# Tuning a nanobody against a YdaT domain-containing protein

The target is a bacterial toxin YdaT domain-containing protein, or possibly one domain of it. All structures and binding effects here are computed, and none has been tested experimentally.

Target sequence: MQTISYQDDNYANPGLLKSKNQSSRRAGAAGHVAVREAVEAWQKTLPGRAQETIAQLVVDEWRRRGGRGLQLGDSTRNNRQNIFRWLDNPFNSRRYAGYVAQLAPVIADVMPIEIARQYGLKKGKTKAELVAAASRECSEAKQAALLEAPLHVLEKEVREGIESLMRLMPMDSWGPVLSGVATMLGQCF

Starting nanobody: DVQLVESGGGLVQAGGSLRLSCAASGFTVGSSNMYWGRQAPGKGREWVSGIKAYSDRTAYAKSVKGRFTISRDNAKNTLYLQMNNLKPEDTALYYCAREDEDSGLLDYWGQGTQVTVSS

Predicted structure:
Amino acid sequence: MQTISYQDDNYANPGLLKSKNQSSRRAGAAGHVAVREAVEAWQKTLPGRAQETIAQLVVDEWRRRGGRGLQLGDSTRNNRQNIFRWLDNPFNSRRYAGYVAQLAPVIADVMPIEIARQYGLKKGKTKAELVAAASRECSEAKQAALLEAPLHVLEKEVREGIESLMRLMPMDSWGPVLSGVATMLGQCF
Amino acid sequence: DVQLVESGGGLVQAGGSLRLSCAASGFTVGSSNMYWGRQAPGKGREWVSGIKAYSDRTAYAKSVKGRFTISRDNAKNTLYLQMNNLKPEDTALYYCAREDEDSGLLDYWGQGTQVTVSS
Repeated sequence: MQTISYQDDNYANPGLLKSKNQSSRRAGAAGHVAVREAVEAWQKTLPGRAQETIAQLVVDEWRRRGGRGLQLGDSTRNNRQNIFRWLDNPFNSRRYAGYVAQLAPVIADVMPIEIARQYGLKKGKTKAELVAAASRECSEAKQAALLEAPLHVLEKEVREGIESLMRLMPMDSWGPVLSGVATMLGQCF
Repeated sequence: DVQLVESGGGLVQAGGSLRLSCAASGFTVGSSNMYWGRQAPGKGREWVSGIKAYSDRTAYAKSVKGRFTISRDNAKNTLYLQMNNLKPEDTALYYCAREDEDSGLLDYWGQGTQVTVSS
């Protein structure tokens, strides 16, 4: 992958607010500035060793998701300074922005939902809203089956129903549940 | 083969100054992003200041900006940190580090040099 240093150094626009540095944003993903500001707000809510706590939560969840693409070590001391240096991004590096983009979904999922909502990192949903969404998505999957929808439509609706049910559980439960279901279905065949 | 040896720490009163040195061997200090970090008692490591590879660009954490100055002498293969207007909260073990270009981690540092700022 080619690194273009001109993009990293010379496109800081002094006439725009830092909150307008939206060039690093993806469709449906938070920008680097939003993630950094959300983490700063989160730090203020934590006593004592806030950065160490945040780094531990982020690394634990990132490893639970497979831990690919970043070389975070086992040392919580080291992980703190790496993560926060990448968040600060002191040289406006595209590489650091890329690292933060990879961590952003993890960071958003482990911080308090109220903060993630405030900074646009998640569409916040209450438990009641998640239950309502699961009921609706499962009803749509059942309706697609009853109406004999084409297979690709049925597959999409079933996938959305499954995802909505999984969202009722903490993400660390998703792997074991999916493995158990796959095992049970394999026994039927 | 990569070694980083920090020196210049000591006991200083608040408002005082110190200059830290980091002698590098096994690589060219100008060809890597180089950082100063510190570890206060009971806390994890934090980044303090950095200087970009092949460049005069420098950067500072908010807590030290305006008081600390990082510099590099490529001929001596040495990194420096000038610390002015020191405060008790600057008390820490200070270390220099090289950014690993493949991972973006700061995983190479020496034993560090202790800076103690009395009030």

Numbering is sequential along each chain, with no antibody scheme. The nanobody sits on an arginine-rich helical surface and an adjoining loop. Its Tyr35, Lys52, Arg57 and Ala59 gather around target Phe91, while framework Trp47 lies against target Arg85, Asp88 and Pro90. In CDR3, Glu99 forms a salt bridge with target Arg95, and Gly104 through Leu106 follow the target helix bearing Asn82 and Trp86.

## 1. Position 52

When lysine 52 to tryptophan is introduced, the predicted complex is far weaker. The lysine rests against target Phe91, whereas the mutant has no reliable pose, perhaps because the indole is too bulky.

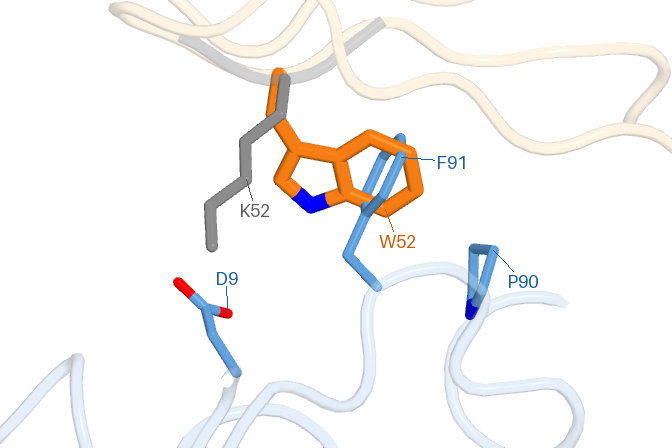
Lysine 52 (old, gray) to tryptophan (new, orange), overlaid on the earlier pose, with target Asp9, Pro90 and Phe91 in blue. Throughout, dashed lines are the polar contacts of just the one model drawn; the text follows the consensus of the predictions, so the two can differ.

## 2. Position 35

Tyrosine 35 to asparagine is predicted to leave the nanobody binding less tightly. Tyrosine lies against target Arg85 and Phe91 and hydrogen-bonds to Tyr96. The mutant cannot be placed confidently, suggesting that a short amide cannot replace the ring's packing.

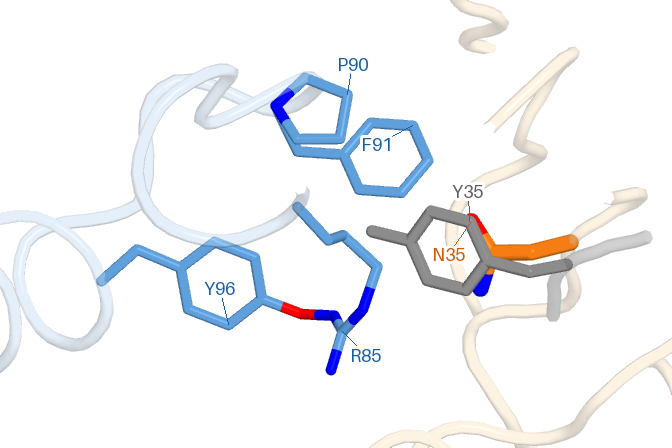
Tyrosine 35 to asparagine, with target Arg85, Phe91 and Tyr96.

## 3. Position 52

Relative to the baseline, lysine 52 to glutamate makes a better predicted binder and is carried forward. Both side chains touch target Phe91, but an acid may better suit this basic surface. Elsewhere, a hydrogen bond to target Tyr99 shifts from the backbone of binder Ser103 to that of Gly104.

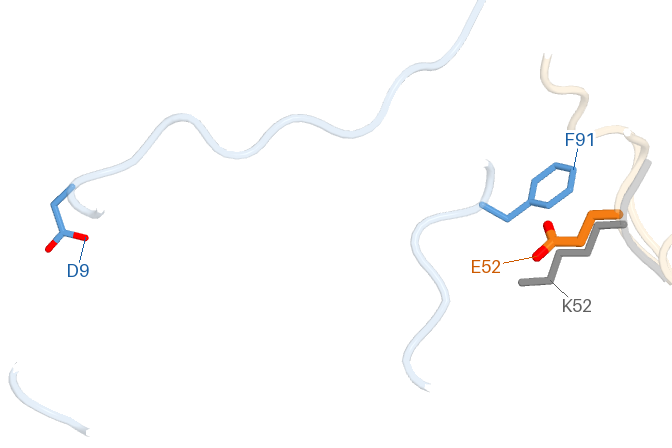
Lysine 52 to glutamate, with target Asp9 and Phe91.

## 4. Positions 52 and 99

For glutamate 52 to threonine with glutamate 99 to aspartate, binding is expected to fall sharply. In the baseline, Glu52 meets target Phe91, and Glu99 reaches target Arg85, Arg95 and Tyr96. The mutant's pose is uncertain. Aspartate may be too short, though losing the charge at 52 could also matter.

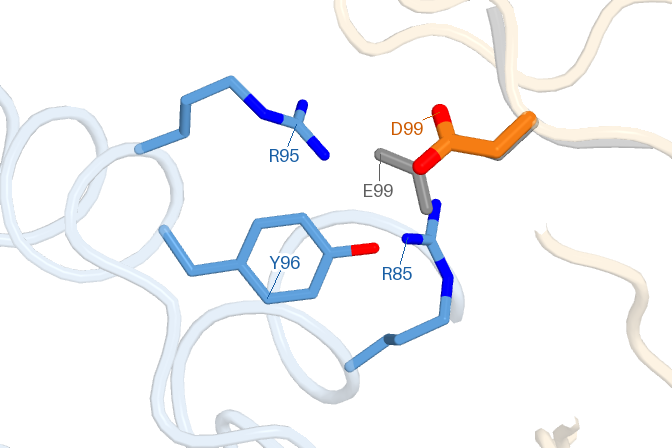
Glutamate 99 to aspartate, overlaid on the earlier pose, with target Arg85, Arg95 and Tyr96.

## 5. Positions 35 and 105

When tyrosine 35 to phenylalanine and leucine 105 to valine are introduced, the modeled complex is tighter, and both join the baseline. Phe35 gives up the hydrogen bond to target Tyr96 but stays against Arg85 and Phe91. Val105 keeps leucine's contacts with target Gln71, Asn82 and Trp86, while some framework contacts shift. The hydroxyl looks dispensable, but neither mutation can be credited alone.

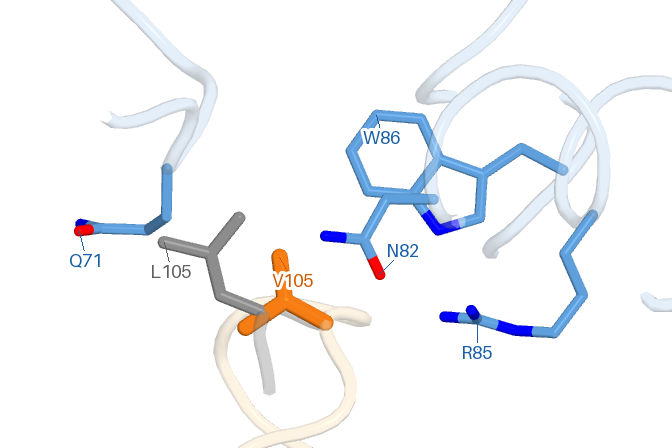
Leucine 105 to valine, with target Gln71, Asn82 and Trp86.

## 6. Position 105

Valine 105 to tyrosine is predicted to loosen binding greatly. The ring loses target Gln71 and Trp86, keeps Asn82, reaches Leu72 and Asn78, and hydrogen-bonds to Asn79 and the Gly73 backbone. These new contacts apparently cannot replace a compact fit against target Trp86.

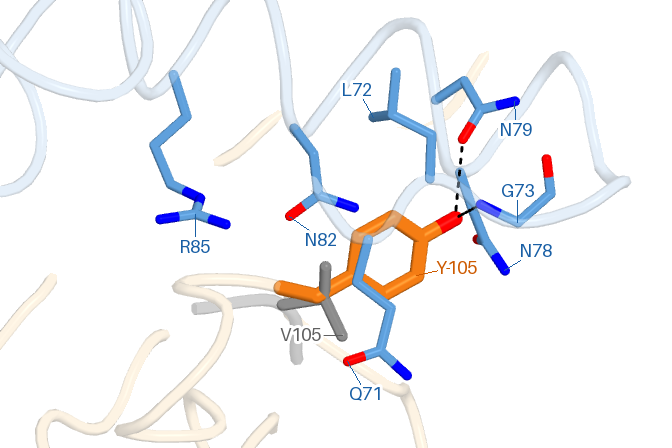
Valine 105 to tyrosine, with target Gln71, Leu72, Gly73, Asn78, Asn79 and Asn82.

## 7. Position 99

Against the baseline, glutamate 99 to tryptophan makes a far poorer predicted binder. Glutamate pairs with target Arg95 and hydrogen-bonds to Tyr96, whereas the mutant finds no convincing pose. Lost charge and added bulk are both plausible causes.

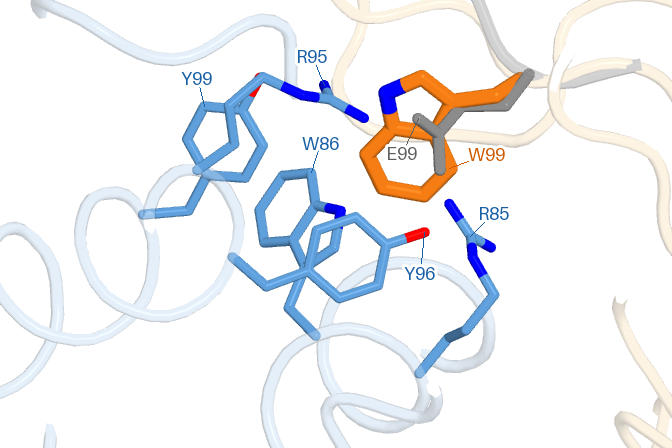
Glutamate 99 to tryptophan, overlaid on the earlier pose, with target Arg85, Arg95 and Tyr96.

## 8. Positions 51 and 103

For isoleucine 51 to tryptophan with serine 103 to phenylalanine, binding is expected to fall. Residue 51 still grazes target Phe91 and residue 103 still meets target Gln71, so the contacts do not explain the loss.

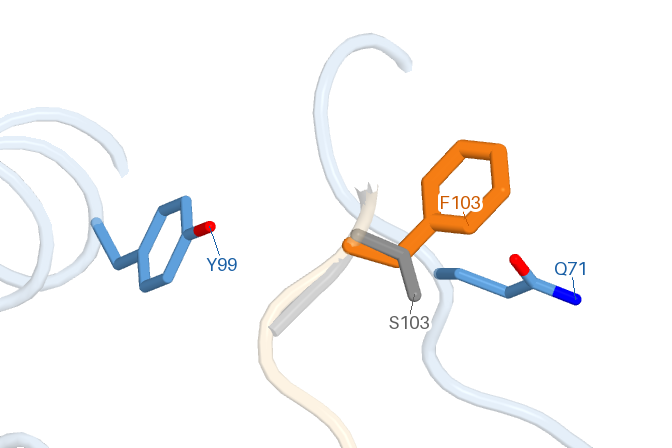
Serine 103 to phenylalanine, with target Gln71 and Tyr99.

## 9. Position 50

When glycine 50 to aspartate is introduced, the predicted complex is much weaker. Glycine lies just within reach of target Phe91, and the mutant cannot be placed reliably. A carboxylate probably crowds that ring and is costly to bury.

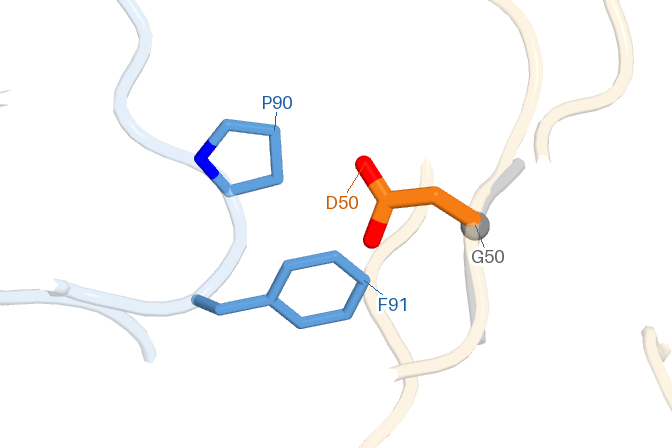
Glycine 50 to aspartate, overlaid on the earlier pose, with target Pro90 and Phe91.

## 10. Position 106

Leucine 106 to tyrosine is predicted to leave the nanobody binding far less tightly. Packing against target Gln81 and Arg85 persists, and binder Tyr95 gains a hydrogen bond to that glutamine. However, residue 106 loses its backbone hydrogen bond to target Asn82, perhaps because the ring displaces the loop.

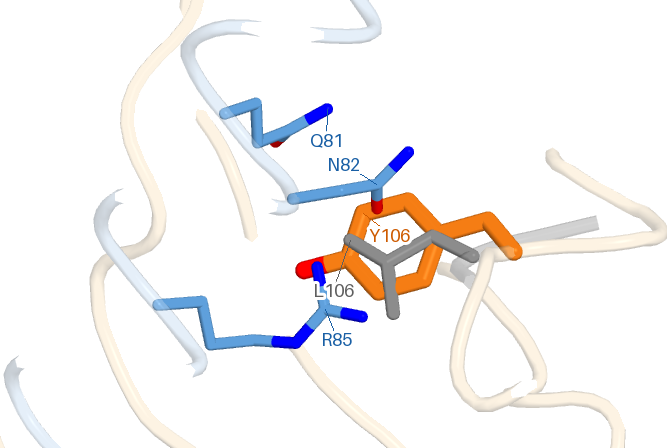
Leucine 106 to tyrosine, with target Gln81, Asn82 and Arg85.

## 11. Positions 35 and 105

Relative to the baseline, phenylalanine 35 to tyrosine with valine 105 to glutamate makes a far poorer predicted binder. No dependable pose emerges. Tyr35 sits against target Phe91 in earlier designs, so I suspect the charge replacing valine beside target Trp86, though this round does not isolate it.

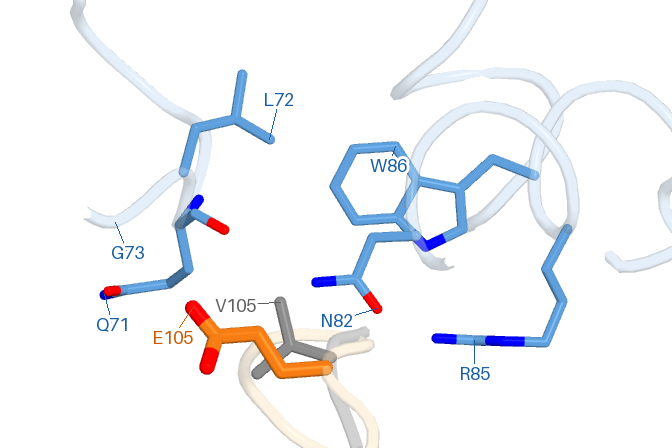
Valine 105 to glutamate, with target Gln71, Asn82 and Trp86.

## 12. Positions 33 and 103

For asparagine 33 to glutamate with serine 103 to tyrosine, binding is expected to fall steeply. Asn33 rests on target Phe91, while Glu33 only brushes that ring and target Arg95, forming no salt bridge. Tyr103 keeps the contact with target Gln71. Either mutation could be responsible.

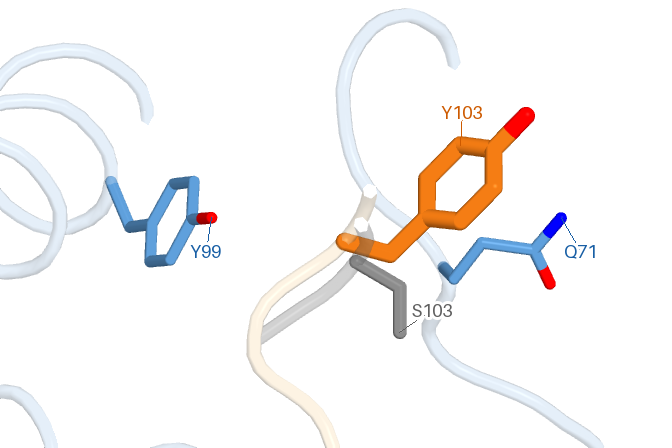
Serine 103 to tyrosine, with target Gln71 and Tyr99.

## 13. Position 33

When asparagine 33 to threonine is introduced, the modeled complex is tighter, and this becomes the baseline. Threonine touches target Phe91 more lightly than asparagine does, so added contact is no explanation. Its branched side chain might steady the local backbone.

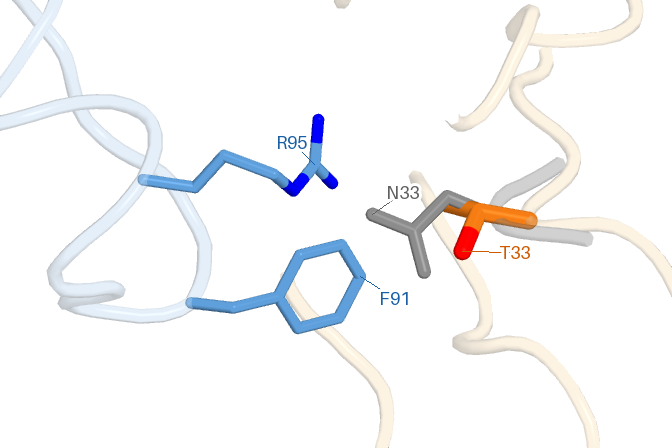
Asparagine 33 to threonine, with target Phe91 and Arg95.

## 14. Position 103

Serine 103 to threonine is predicted to leave binding about as tight, and serine stays. Both small hydroxyl side chains lie against target Gln71, where an extra methyl seems tolerated.

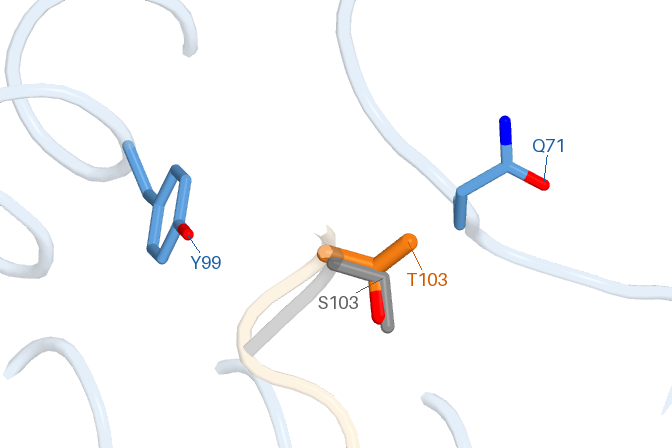
Serine 103 to threonine, with target Gln71 and Tyr99.

## 15. Position 103

Against the baseline, serine 103 to leucine makes a much poorer predicted binder. Leucine also meets target Gln71, so the contacts offer no clear cause. Together with rounds 8 and 12, this suggests a preference for small polar residues here.

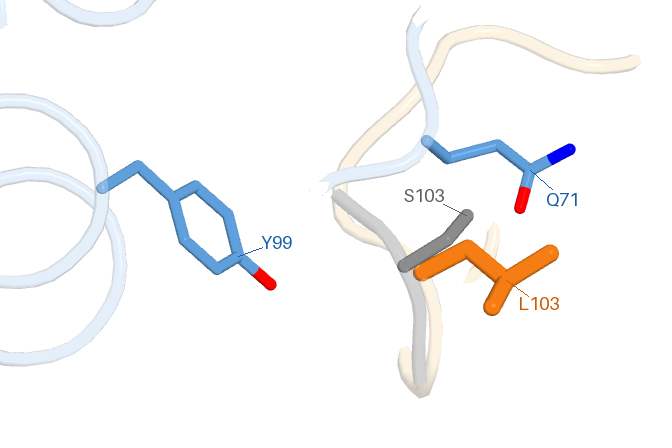
Serine 103 to leucine, with target Gln71 and Tyr99.

## 16. Positions 35 and 105

For phenylalanine 35 to tyrosine with valine 105 to leucine, binding is expected to fall. Tyr35 regains its hydrogen bond to target Tyr96 but loses Pro90, and Leu105 adds contact with target Gln71. This reversal agrees with round 5, again without separating the mutations.

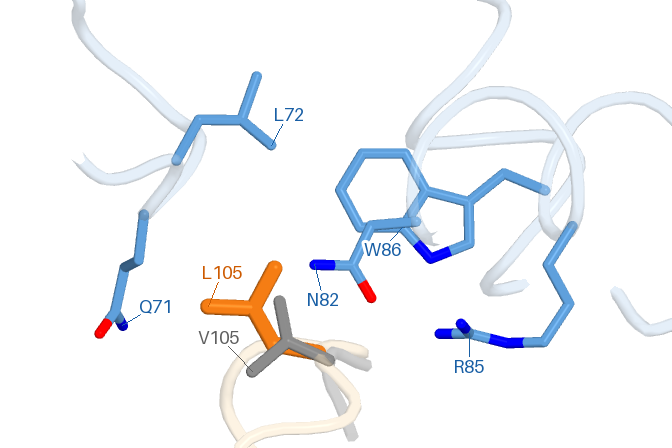
Valine 105 to leucine, with target Gln71, Asn82 and Trp86.

## 17. Position 51

When isoleucine 51 to leucine is introduced, predicted binding is essentially no different, and isoleucine stays. Either residue only skims target Phe91, which probably explains the indifference.

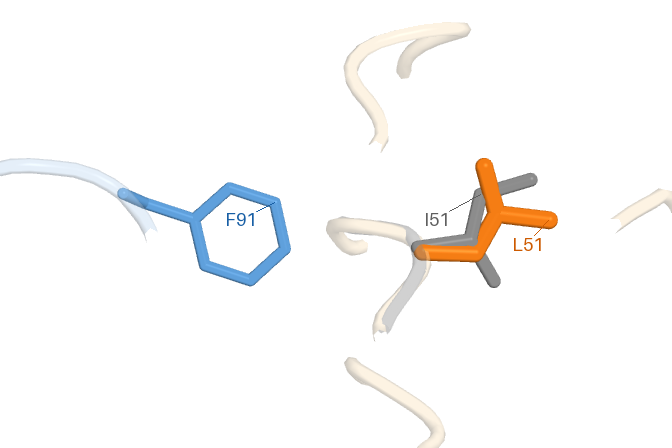
Isoleucine 51 to leucine, with the old binder overlaid on the new pose beside target Phe91.

## 18. Positions 101 and 105

Glutamate 101 to arginine with valine 105 to threonine is predicted to leave binding about as tight, so the baseline stands. Glu101 only grazes target Arg95 and Tyr99, while Arg101 hydrogen-bonds to that arginine through its backbone. Thr105 keeps target Asn82 and Trp86 and adds Gln71, plausibly because it shares valine's shape, though the two mutations could offset each other.

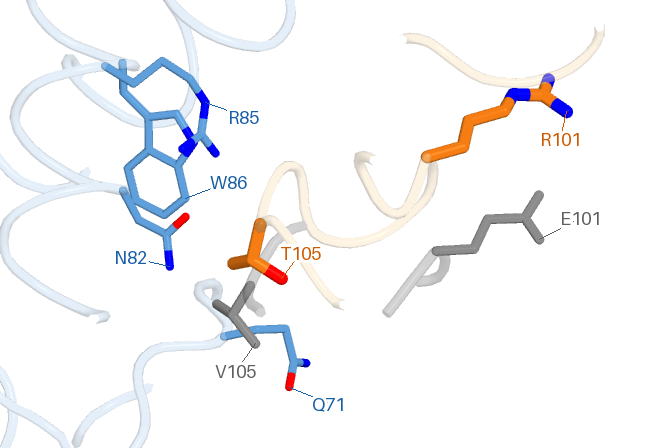
Valine 105 to threonine and glutamate 101 to arginine, with target Gln71, Asn82, Arg85 and Trp86.

## What the target wants

The best design comes from round 13 and carries Thr33, Phe35, Glu52 and Val105. It is predicted to bind far better than the start, with a confidently modeled interface.

Final nanobody: DVQLVESGGGLVQAGGSLRLSCAASGFTVGSSTMFWGRQAPGKGREWVSGIEAYSDRTAYAKSVKGRFTISRDNAKNTLYLQMNNLKPEDTALYYCAREDEDSGVLDYWGQGTQVTVSS

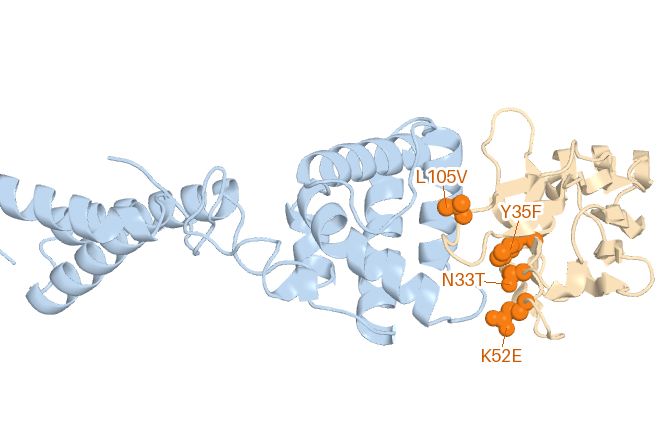
The final complex, with the target pale blue, the binder pale orange and the side chains that differ from the start as orange spheres.

The predictions favor a binder that cups target Pro90 and Phe91 using Phe35, Trp47, Arg57 and Ala59. Nearby they favor threonine at binder position 33, glycine over aspartate at 50, and glutamate over lysine or tryptophan at 52.

In CDR3, they favor Glu99 to engage target Arg95 and Tyr96, a small polar residue at 103, and a compact, uncharged one at 105 against target Trp86. Binder Gly104 and Leu106 supply backbone hydrogen bonds to the target helix. The changes to avoid, on these predictions, are large aromatics at 99, 105 or 106, bulk at 103 and probably an acid at 105. Preserving the close fit appears to matter more than adding side-chain hydrogen bonds.